Client: The target is endoplasmic reticulum resident protein 27 from Clupeocephala: MLLLLVVSLLVICSTAEDKEITLPRLTDISAAETFIDSAEVVIIGFFETDGQLGFNEFLAAVEEVKSLPAALCSEKEVWAKYSIVSDTISVFRKADLNQQNLEPAKAQNLDKDGVVRFFIINNVRYITEYNQVSAVGLFQSKVKVHLVLFANRGSDNYSELKEQVGSLAPRYTGKMLFVLINGKDEANAQAIEYFKLKSRDLPRVGLYDAESDKTWLMGPGEISAERVQNFCDSFLSGELQKEKETGEPELKSEL

The starting nanobody is: EVQLVESGGGVVQPGRSLRLSCAASGFSISDSAMSWVRQAPGKGLEWIGDIWLLGSTNYNPSLKSLVTISRDDSTNTLYLQMNSLRAEDTAIYYCAKLRSFYKRVYYLWGKGTLVTVSS

Co-folded model of the target and the binder:
């Protein structure tokens, strides 16, 4: 017992490496631009001082979600560039070039868990798995067009399809958001049915335009990066929309 | 151009059945998720149920045994069948078109049809 306590204390001392975990501070616009470009999703706490409302909640939330790069900024020149006028917690998302803001002074009863939820909602990546939480972040975007991969988790090619389709997303930054919908999750049945699909029809690729509330489906068959790119490009050129608009019944034209 | 018009309301005796209709124009109801919602006097809106693009239906659990939603794509008409009507079913009944597949966000509503259940 006493020998185990001594060994445990020594292990604790040797593993208690004094590494100060502090957030980088962004001191100019160039530093901020570099930081924002460094990952798909980054967090910046814009605070005048460390004592401001929401600062402790911000730090606690950053510590909890560790996987998201975070920084602090008190430099007003940088605040001006990103339209910050008061203490603000911001998430920057490379996939849609979007900045989402949470102002502690305007939030009601903001705590650490509220800031964590803000980070999770806004964790929109090059390809984002759809669920009730991520849908909030996806549909808040100014990018109204979603390229959707429907696939059944556990199918032979699920991971390969996710990687192949997701690799195209950087090409469409600011133009489309890439979304993965798991057909094995019963909560997604309505989203899949919105494309007139069932789980047994998967995998498929579709496109949703939130502005017009219209859907398109890429033809059945093998899903390849080339086919998906052509599908995306046909929407951006306007060609895909012509096909949907011209699908009137031929009976009318023979009258 | 885009319009929803409910009909089939009126005064009905308790225990009877009633079928409401919702005629849609300017879009195909088979390309949208459609919903029935009601508002009893002095109360808030109550979701009844919805029908989705391939005919899948969902119902408010408290009403599930009393109502059926269906549609006729050839007439572009949504239906609500209500059975074993009670006084508490007195309400204005609305049909609505859902926006998007991820939330019940309604952006097109009918004007409603009044159902009064009384002896």
């Amino acid at each position: 017992m006493l020998l185990l306590l001594v060994v445990s204390l020594l292990v604790i001392c040797s593993t208690a490496e004094d590494k100060e975990i502090t957030l980088p501070r962004l001191t100019d616009i160039s530093a901020a631009e570099t930081f924002i470009d460094s990952a798909e999703v980054v967090i910046i706490g814009f605070f005048e001082t460390d004592g401001q409302l929401g600062f402790n909640e911000f730090l606690a939330a950053v510590e909890e979600v560790k996987s998201l790069p975070a920084a602090l900024c008190s430099e007003k020149e940088v605040w001006a560039k990103y339209s910050i006028v008061s203490d603000t917690i911001s998430v920057f998302r490379k996939a849609d070039l979007n900045q989402q803001n949470l102002e502690p002074a305007k939030a009601q009863n903001l705590d650490k868990d509220g800031v964590v939820r803000f980070f999770i909602i806004n964790n929109v990546r090059y390809i984002t798995e759809y669920n009730q939480v991520s849908a909030v972040g996806l549909f808040q975007s100014k990018v109204k067009v979603h390229l959707v991969l429907f696939a059944n988790r556990g199918s032979d090619n699920y991971s390969e399809l996710k990687e192949q389709v997701g690799s195209l997303a950087p090409r469409y930054t600011g133009k489309m958001l890439f979304v993965l919908i798991n057909g094995k999750d019963e909560a997604n049945a309505q989203a899949i049915e919105y494309f007139k699909l069932k789980s047994r029809d998967l995998p498929r690729v579709g496109l949703y335009d939130a502005e017009s509330d219209k859907t398109w489906l890429m033809g059945p068959g093998e899903i390849s990066a080339e086919r998906v790119q052509n599908f995306c490009d046909s929407f951006l050129s306007g060609e895909l929309q012509k096909e949907k608009e011209t699908g009137e019944p031929e009976l009318k034209s023979e009258l | 151009e885009v319009q929803l018009v409910e009909s089939g309301g009126g005064v009905v005796q308790p225990g009877r059945s009633l079928r409401l209709s919702c005629a849609a124009s300017g879009f195909s109801i088979s390309d949208s998720a459609m919903s029935w919602v009601r508002q009893a006097p002095g109360k808030g809106l109550e979701w009844i149920g919805d029908i989705w693009l391939l005919g899948s239906t969902n119902y408010n659990p408290s009403l599930k045994s009393l109502v059926t939603i269906s549609r006729d794509d050839s007439t572009n008409t949504l239906y609500l069948q209500m059975n074993s009507l009670r006084a508490e079913d007195t309400a204005i009944y609305y049909c609505a078109k859902l926006r998007s597949f991820y939330k019940r966000v309604y952006y097109l509503w009918g004007k409603g049809t009044l159902v009064t259940v009384s002896s």

Consultant: All structures and outcomes here come from computed models of the complex, not from measurements.

Client: What does S32A do, numbering sequentially along each chain?

Consultant: It ranks about level with the starting design, which stays the baseline. Neither serine nor alanine at this CDR1 position keeps a contact with the target.

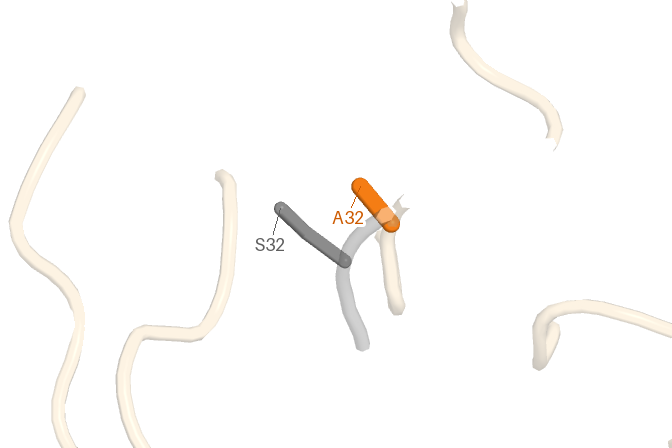
S32A, with the old side chain gray and the new orange; target residues, blue in close-ups, are too distant to appear. Dashes in these pictures mark polar contacts in a single prediction; the text goes by what most predictions agree on, which may be fewer bonds.

Client: And R104N/Y106F in CDR3?

Consultant: That candidate ranks lower. Neither original residue holds the target, and the new Asn104 only grazes its Gln190. Binder Tyr102 gains packing against target His146, while binder Phe101 loses target Tyr130, so a shifted loop may be responsible.

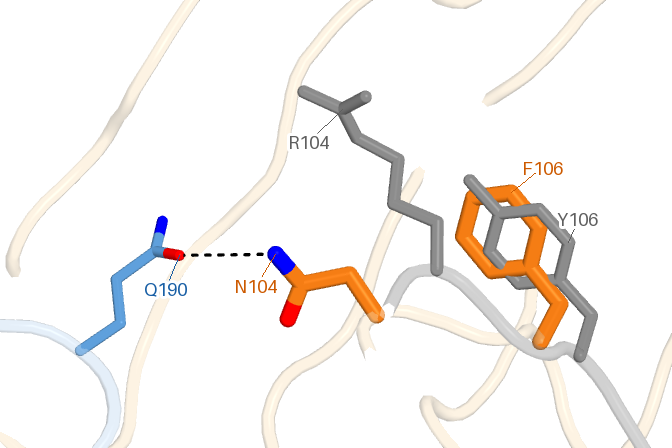
R104N/Y106F with target Gln190.

Client: How does W52S/F101V fare?

Consultant: It scores far below the baseline, with no reliable placement on the target. Trp52 in CDR2 normally lies against target Gln190, Glu193 and Tyr194, and Phe101 in CDR3 among target Tyr130, Phe139, Ala191, Tyr194 and Tyr208. Smaller side chains probably cannot fill the space these rings occupy, though the two effects are not separated.

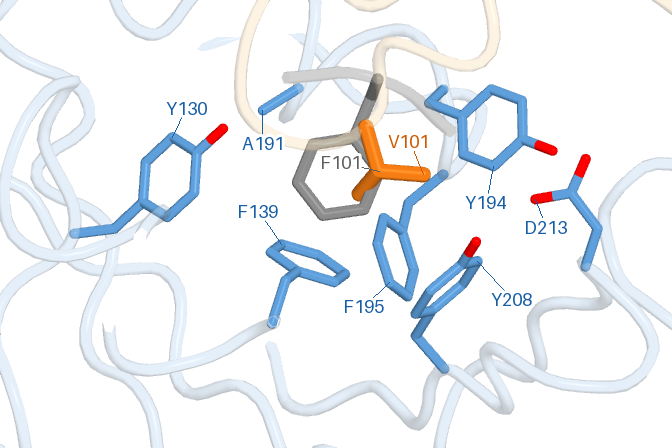
F101V amid target Tyr130, Phe139, Tyr194 and Tyr208.

Client: What about R99F/Y102F?

Consultant: The predicted effect is negative. Binder Arg99 hydrogen-bonds to the backbone of target Ala210, which a phenylalanine side chain cannot do. Without its hydroxyl, binder residue 102 keeps target Phe139 but loses Tyr130 and Ala135. The salt bridge from binder Lys97 to target Asp213 also goes. Either mutation could be responsible.

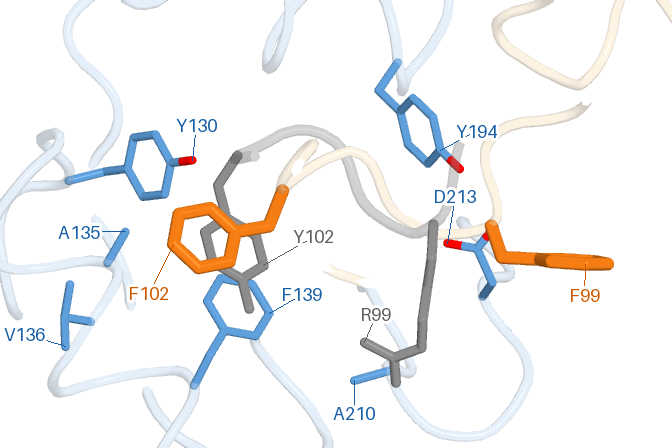
R99F/Y102F with target Tyr130, Ala135, Phe139 and Ala210.

Client: And D50T in CDR2?

Consultant: It is predicted to impair binding. Asp50 only brushes target Gln190, and threonine makes no lasting contact. Yet binder Lys97 and Arg99 lose their links to target Asp213 and Ala210, suggesting that Asp50 helps position CDR3.

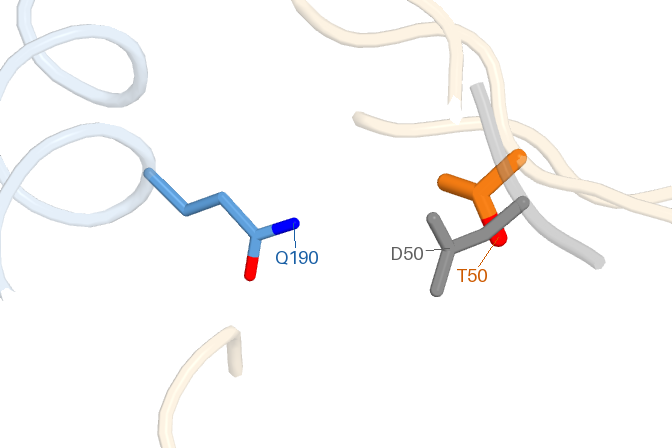
D50T beside target Gln190.

Client: Where does R99L/F101R land?

Consultant: It ranks far lower, and the models find no convincing complex. Leucine cannot supply arginine's hydrogen bond to target Ala210, and Arg101 brings a charge to a largely aromatic pocket that probably accommodates it poorly.

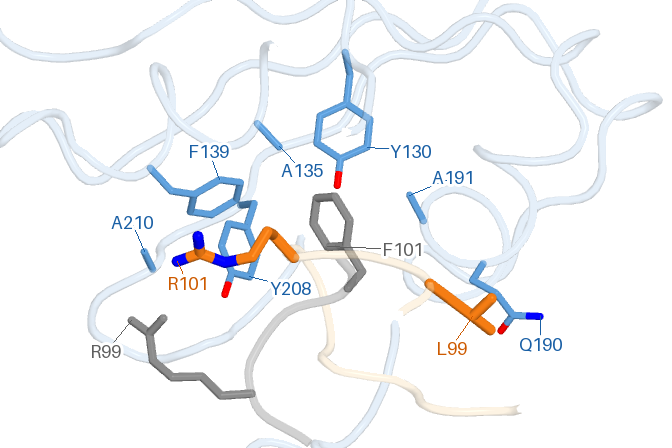
R99L/F101R with target Tyr130, Phe139, Tyr208 and Ala210.

Client: And R99E/F101E?

Consultant: The predicted effect is strongly negative, again without a dependable pose. Glutamate can neither donate that hydrogen bond nor replace the ring's packing. At position 99 it might also repel target Asp213.

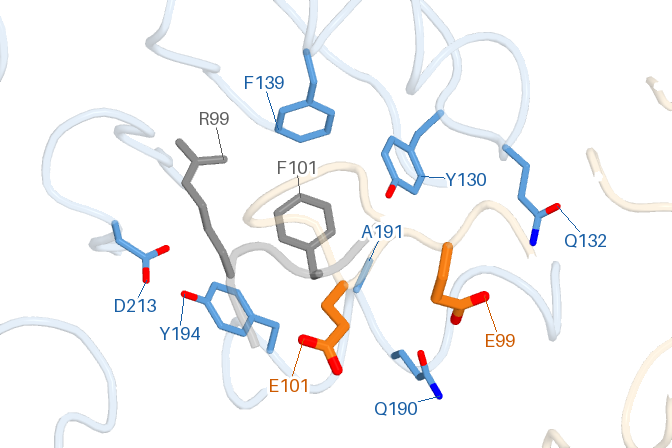
R99E/F101E with target Tyr130, Phe139, Tyr194 and Asp213.

Client: What happens with S56I/K97E?

Consultant: It scores below the baseline, and the nanobody docks differently. Binder Ser56 hydrogen-bonds to target Glu193 and Lys198, whereas Ile56 rests against target Gln140. Reversing the charge at 97 removes the salt bridge to target Asp213. Losing these polar links together plausibly unseats the original pose.

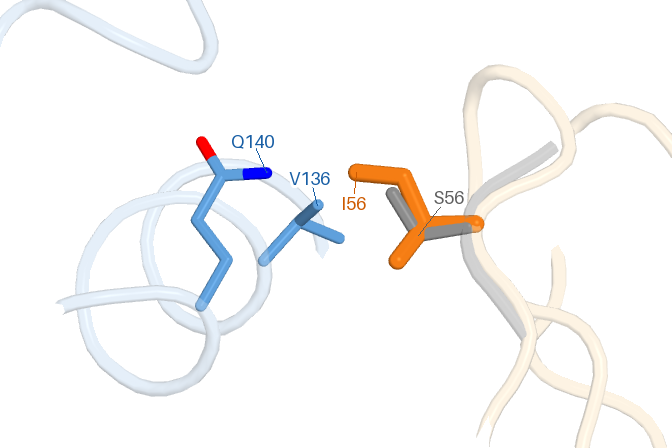
S56I with target Val136 and Gln140, the old binder overlaid on the new pose.

Client: What about Y107S?

Consultant: It ranks higher and becomes the baseline. Neither side chain at this CDR3 position steadily touches the target, and the bridge from binder Lys97 to target Asp213 disappears, so the contacts do not explain the gain.

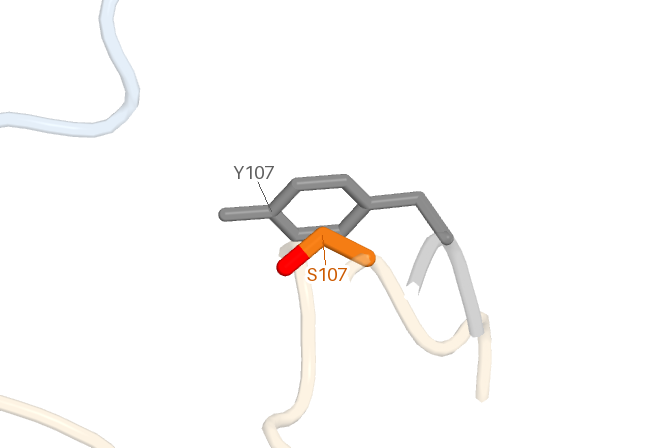
Y107S, with no target residue close enough to draw.

Client: And F27I/S28T in CDR1?

Consultant: The predicted effect is about neutral, so the baseline stands. Where the old residues have no steady contact, Thr28 leans on target Pro249 and Ile27 skims it. That extra contact brings no evident benefit.

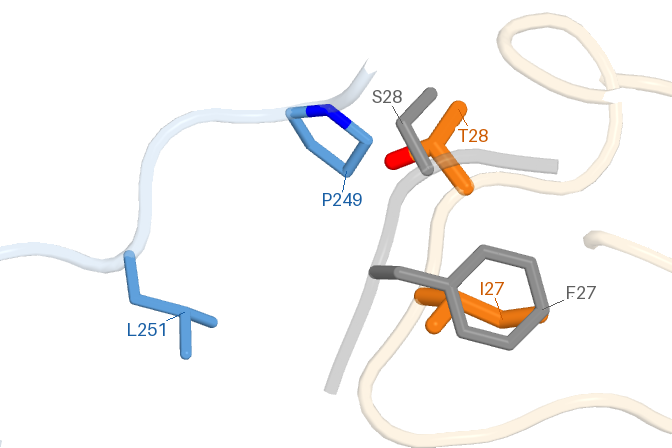
F27I/S28T near target Pro249 and Leu251.

Client: How does R99K/K103T do?

Consultant: It is predicted to improve binding, and both mutations carry forward. In the Y107S baseline, Arg99 bonds to the backbone of target Ala210 and Glu211 and pairs with Asp213. Lys99 only brushes target Tyr194 and Asp213, and position 103 has no steady contact either way. However, binder Ser100 gains hydrogen bonds to target Tyr208 and Asp213, and binder Tyr102 now meets Tyr208 too. The loop may settle more snugly, though neither mutation can be credited alone.

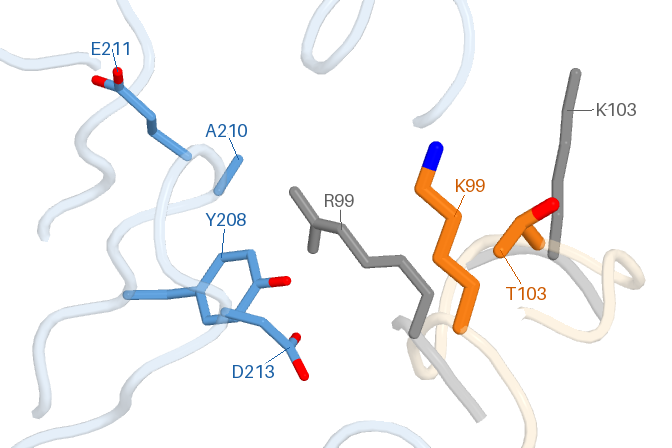
R99K/K103T with target Tyr208, Ala210, Glu211 and Asp213.

Client: What does L54M/S56E do?

Consultant: It scores far below the new baseline, with no trustworthy pose. Binder Leu54 nestles against target Glu193, Lys196, Leu197 and Lys198, and both it and binder Ser56 make backbone hydrogen bonds to Glu193. Glutamate at 56 may repel that acid, while methionine may fit less well than leucine.

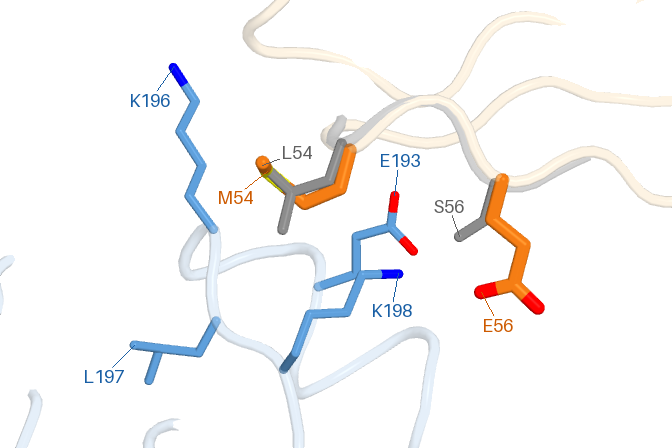
L54M/S56E overlaid on the earlier pose, with target Glu193, Lys196, Leu197 and Lys198.

Client: And L54I alone?

Consultant: This candidate ranks far lower and cannot be placed reliably. Isoleucine is similarly hydrophobic but branches next to the backbone, which could disturb both the packing and the turn that grips target Glu193.

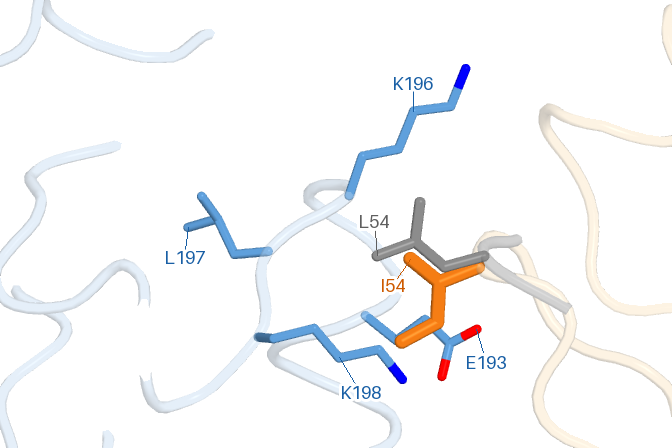
L54I overlaid on the earlier pose, with target Glu193 and Lys196 to Lys198.

Client: What about L54G?

Consultant: It is predicted to impair binding severely, again leaving the pose uncertain. Glycine removes the packing side chain and loosens the backbone. Together with L54I, this suggests the site needs leucine's particular shape.

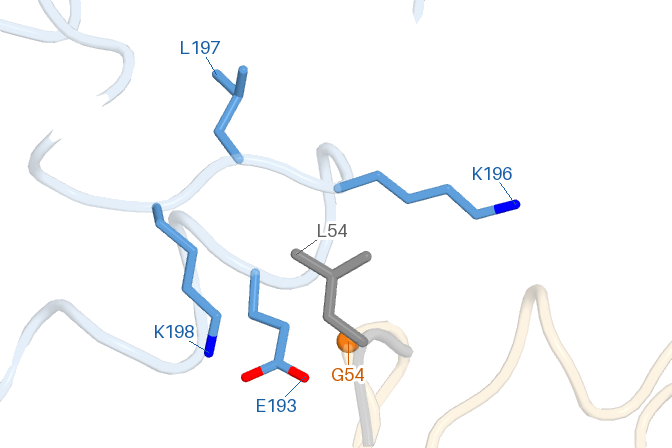
L54G overlaid on the earlier pose, with target Glu193 and Lys196 to Lys198.

Client: And V105E/Y106F?

Consultant: The predicted effect is positive, making this the baseline. Neither CDR3 position holds the target before or after, so contacts offer no explanation. Y106F also appears in a lower-ranking pair, and its own contribution is unknown.

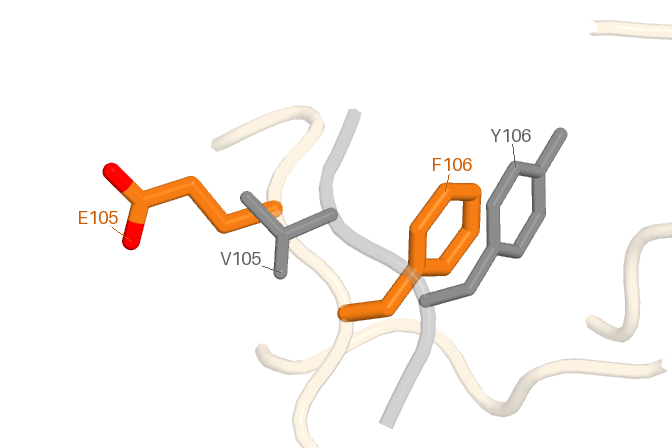
V105E/Y106F, with no target residue within drawing distance.

Client: How does L98D/S100G fare?

Consultant: It ranks far lower, without a credible docked arrangement. Binder Leu98 lightly touches target Tyr194 and Asp213, so aspartate could put like charges together. Glycine removes the side chain of Ser100, which lies against target Phe139 and hydrogen-bonds to Tyr208. Either change may unsettle the loop.

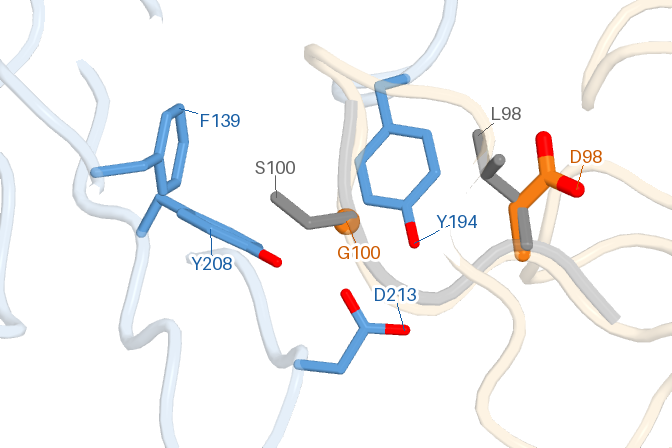
L98D/S100G with target Phe139, Tyr194, Tyr208 and Asp213.

Client: Which design is best overall?

Consultant: The one carrying R99K/K103T/V105E/Y106F/Y107S, which scores far above the start and has a confidently predicted interface: EVQLVESGGGVVQPGRSLRLSCAASGFSISDSAMSWVRQAPGKGLEWIGDIWLLGSTNYNPSLKSLVTISRDDSTNTLYLQMNSLRAEDTAIYYCAKLKSFYTREFSLWGKGTLVTVSS

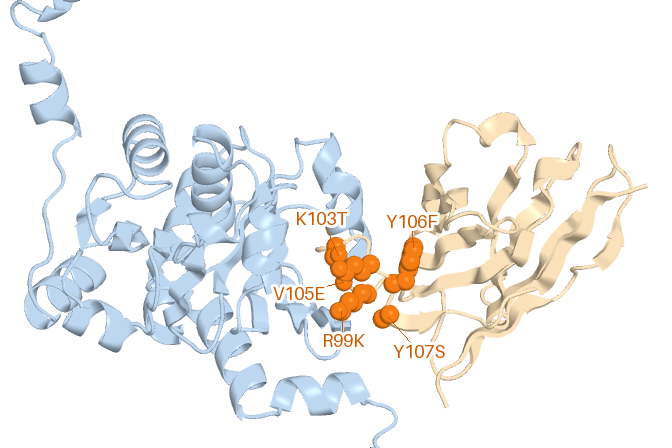
The final complex, target pale blue and binder pale orange, with side chains that differ from the start as orange spheres.

Client: What does this target want from a binder?

Consultant: The predictions favor two gripping loops. In CDR2, they favor a large aromatic at 52 against target Gln190, Glu193 and Tyr194, leucine specifically at 54, and a small polar serine at 56, with the backbone of residues 53 to 56 hydrogen-bonding to target Glu193.

In CDR3, they favor Phe101 in the pocket lined by target Tyr130, Tyr194, Phe195 and Tyr208. Beside it, binder Tyr102 lies against target Phe139 and hydrogen-bonds to His146, while binder Ser100 bonds to target Tyr208. Binder Asp31 and Lys97 pair with target Lys196 and Asp213 respectively, though the latter bridge comes and goes.

The models disfavor replacing binder Leu54 or swapping Asp50 for threonine. On the weaker evidence of paired mutations, they also disfavor shrinking the rings at 52 and 101, charging 101, losing the positive charge at 99, and placing acids at 56, 97 or 98, near the target's Glu193 and Asp213.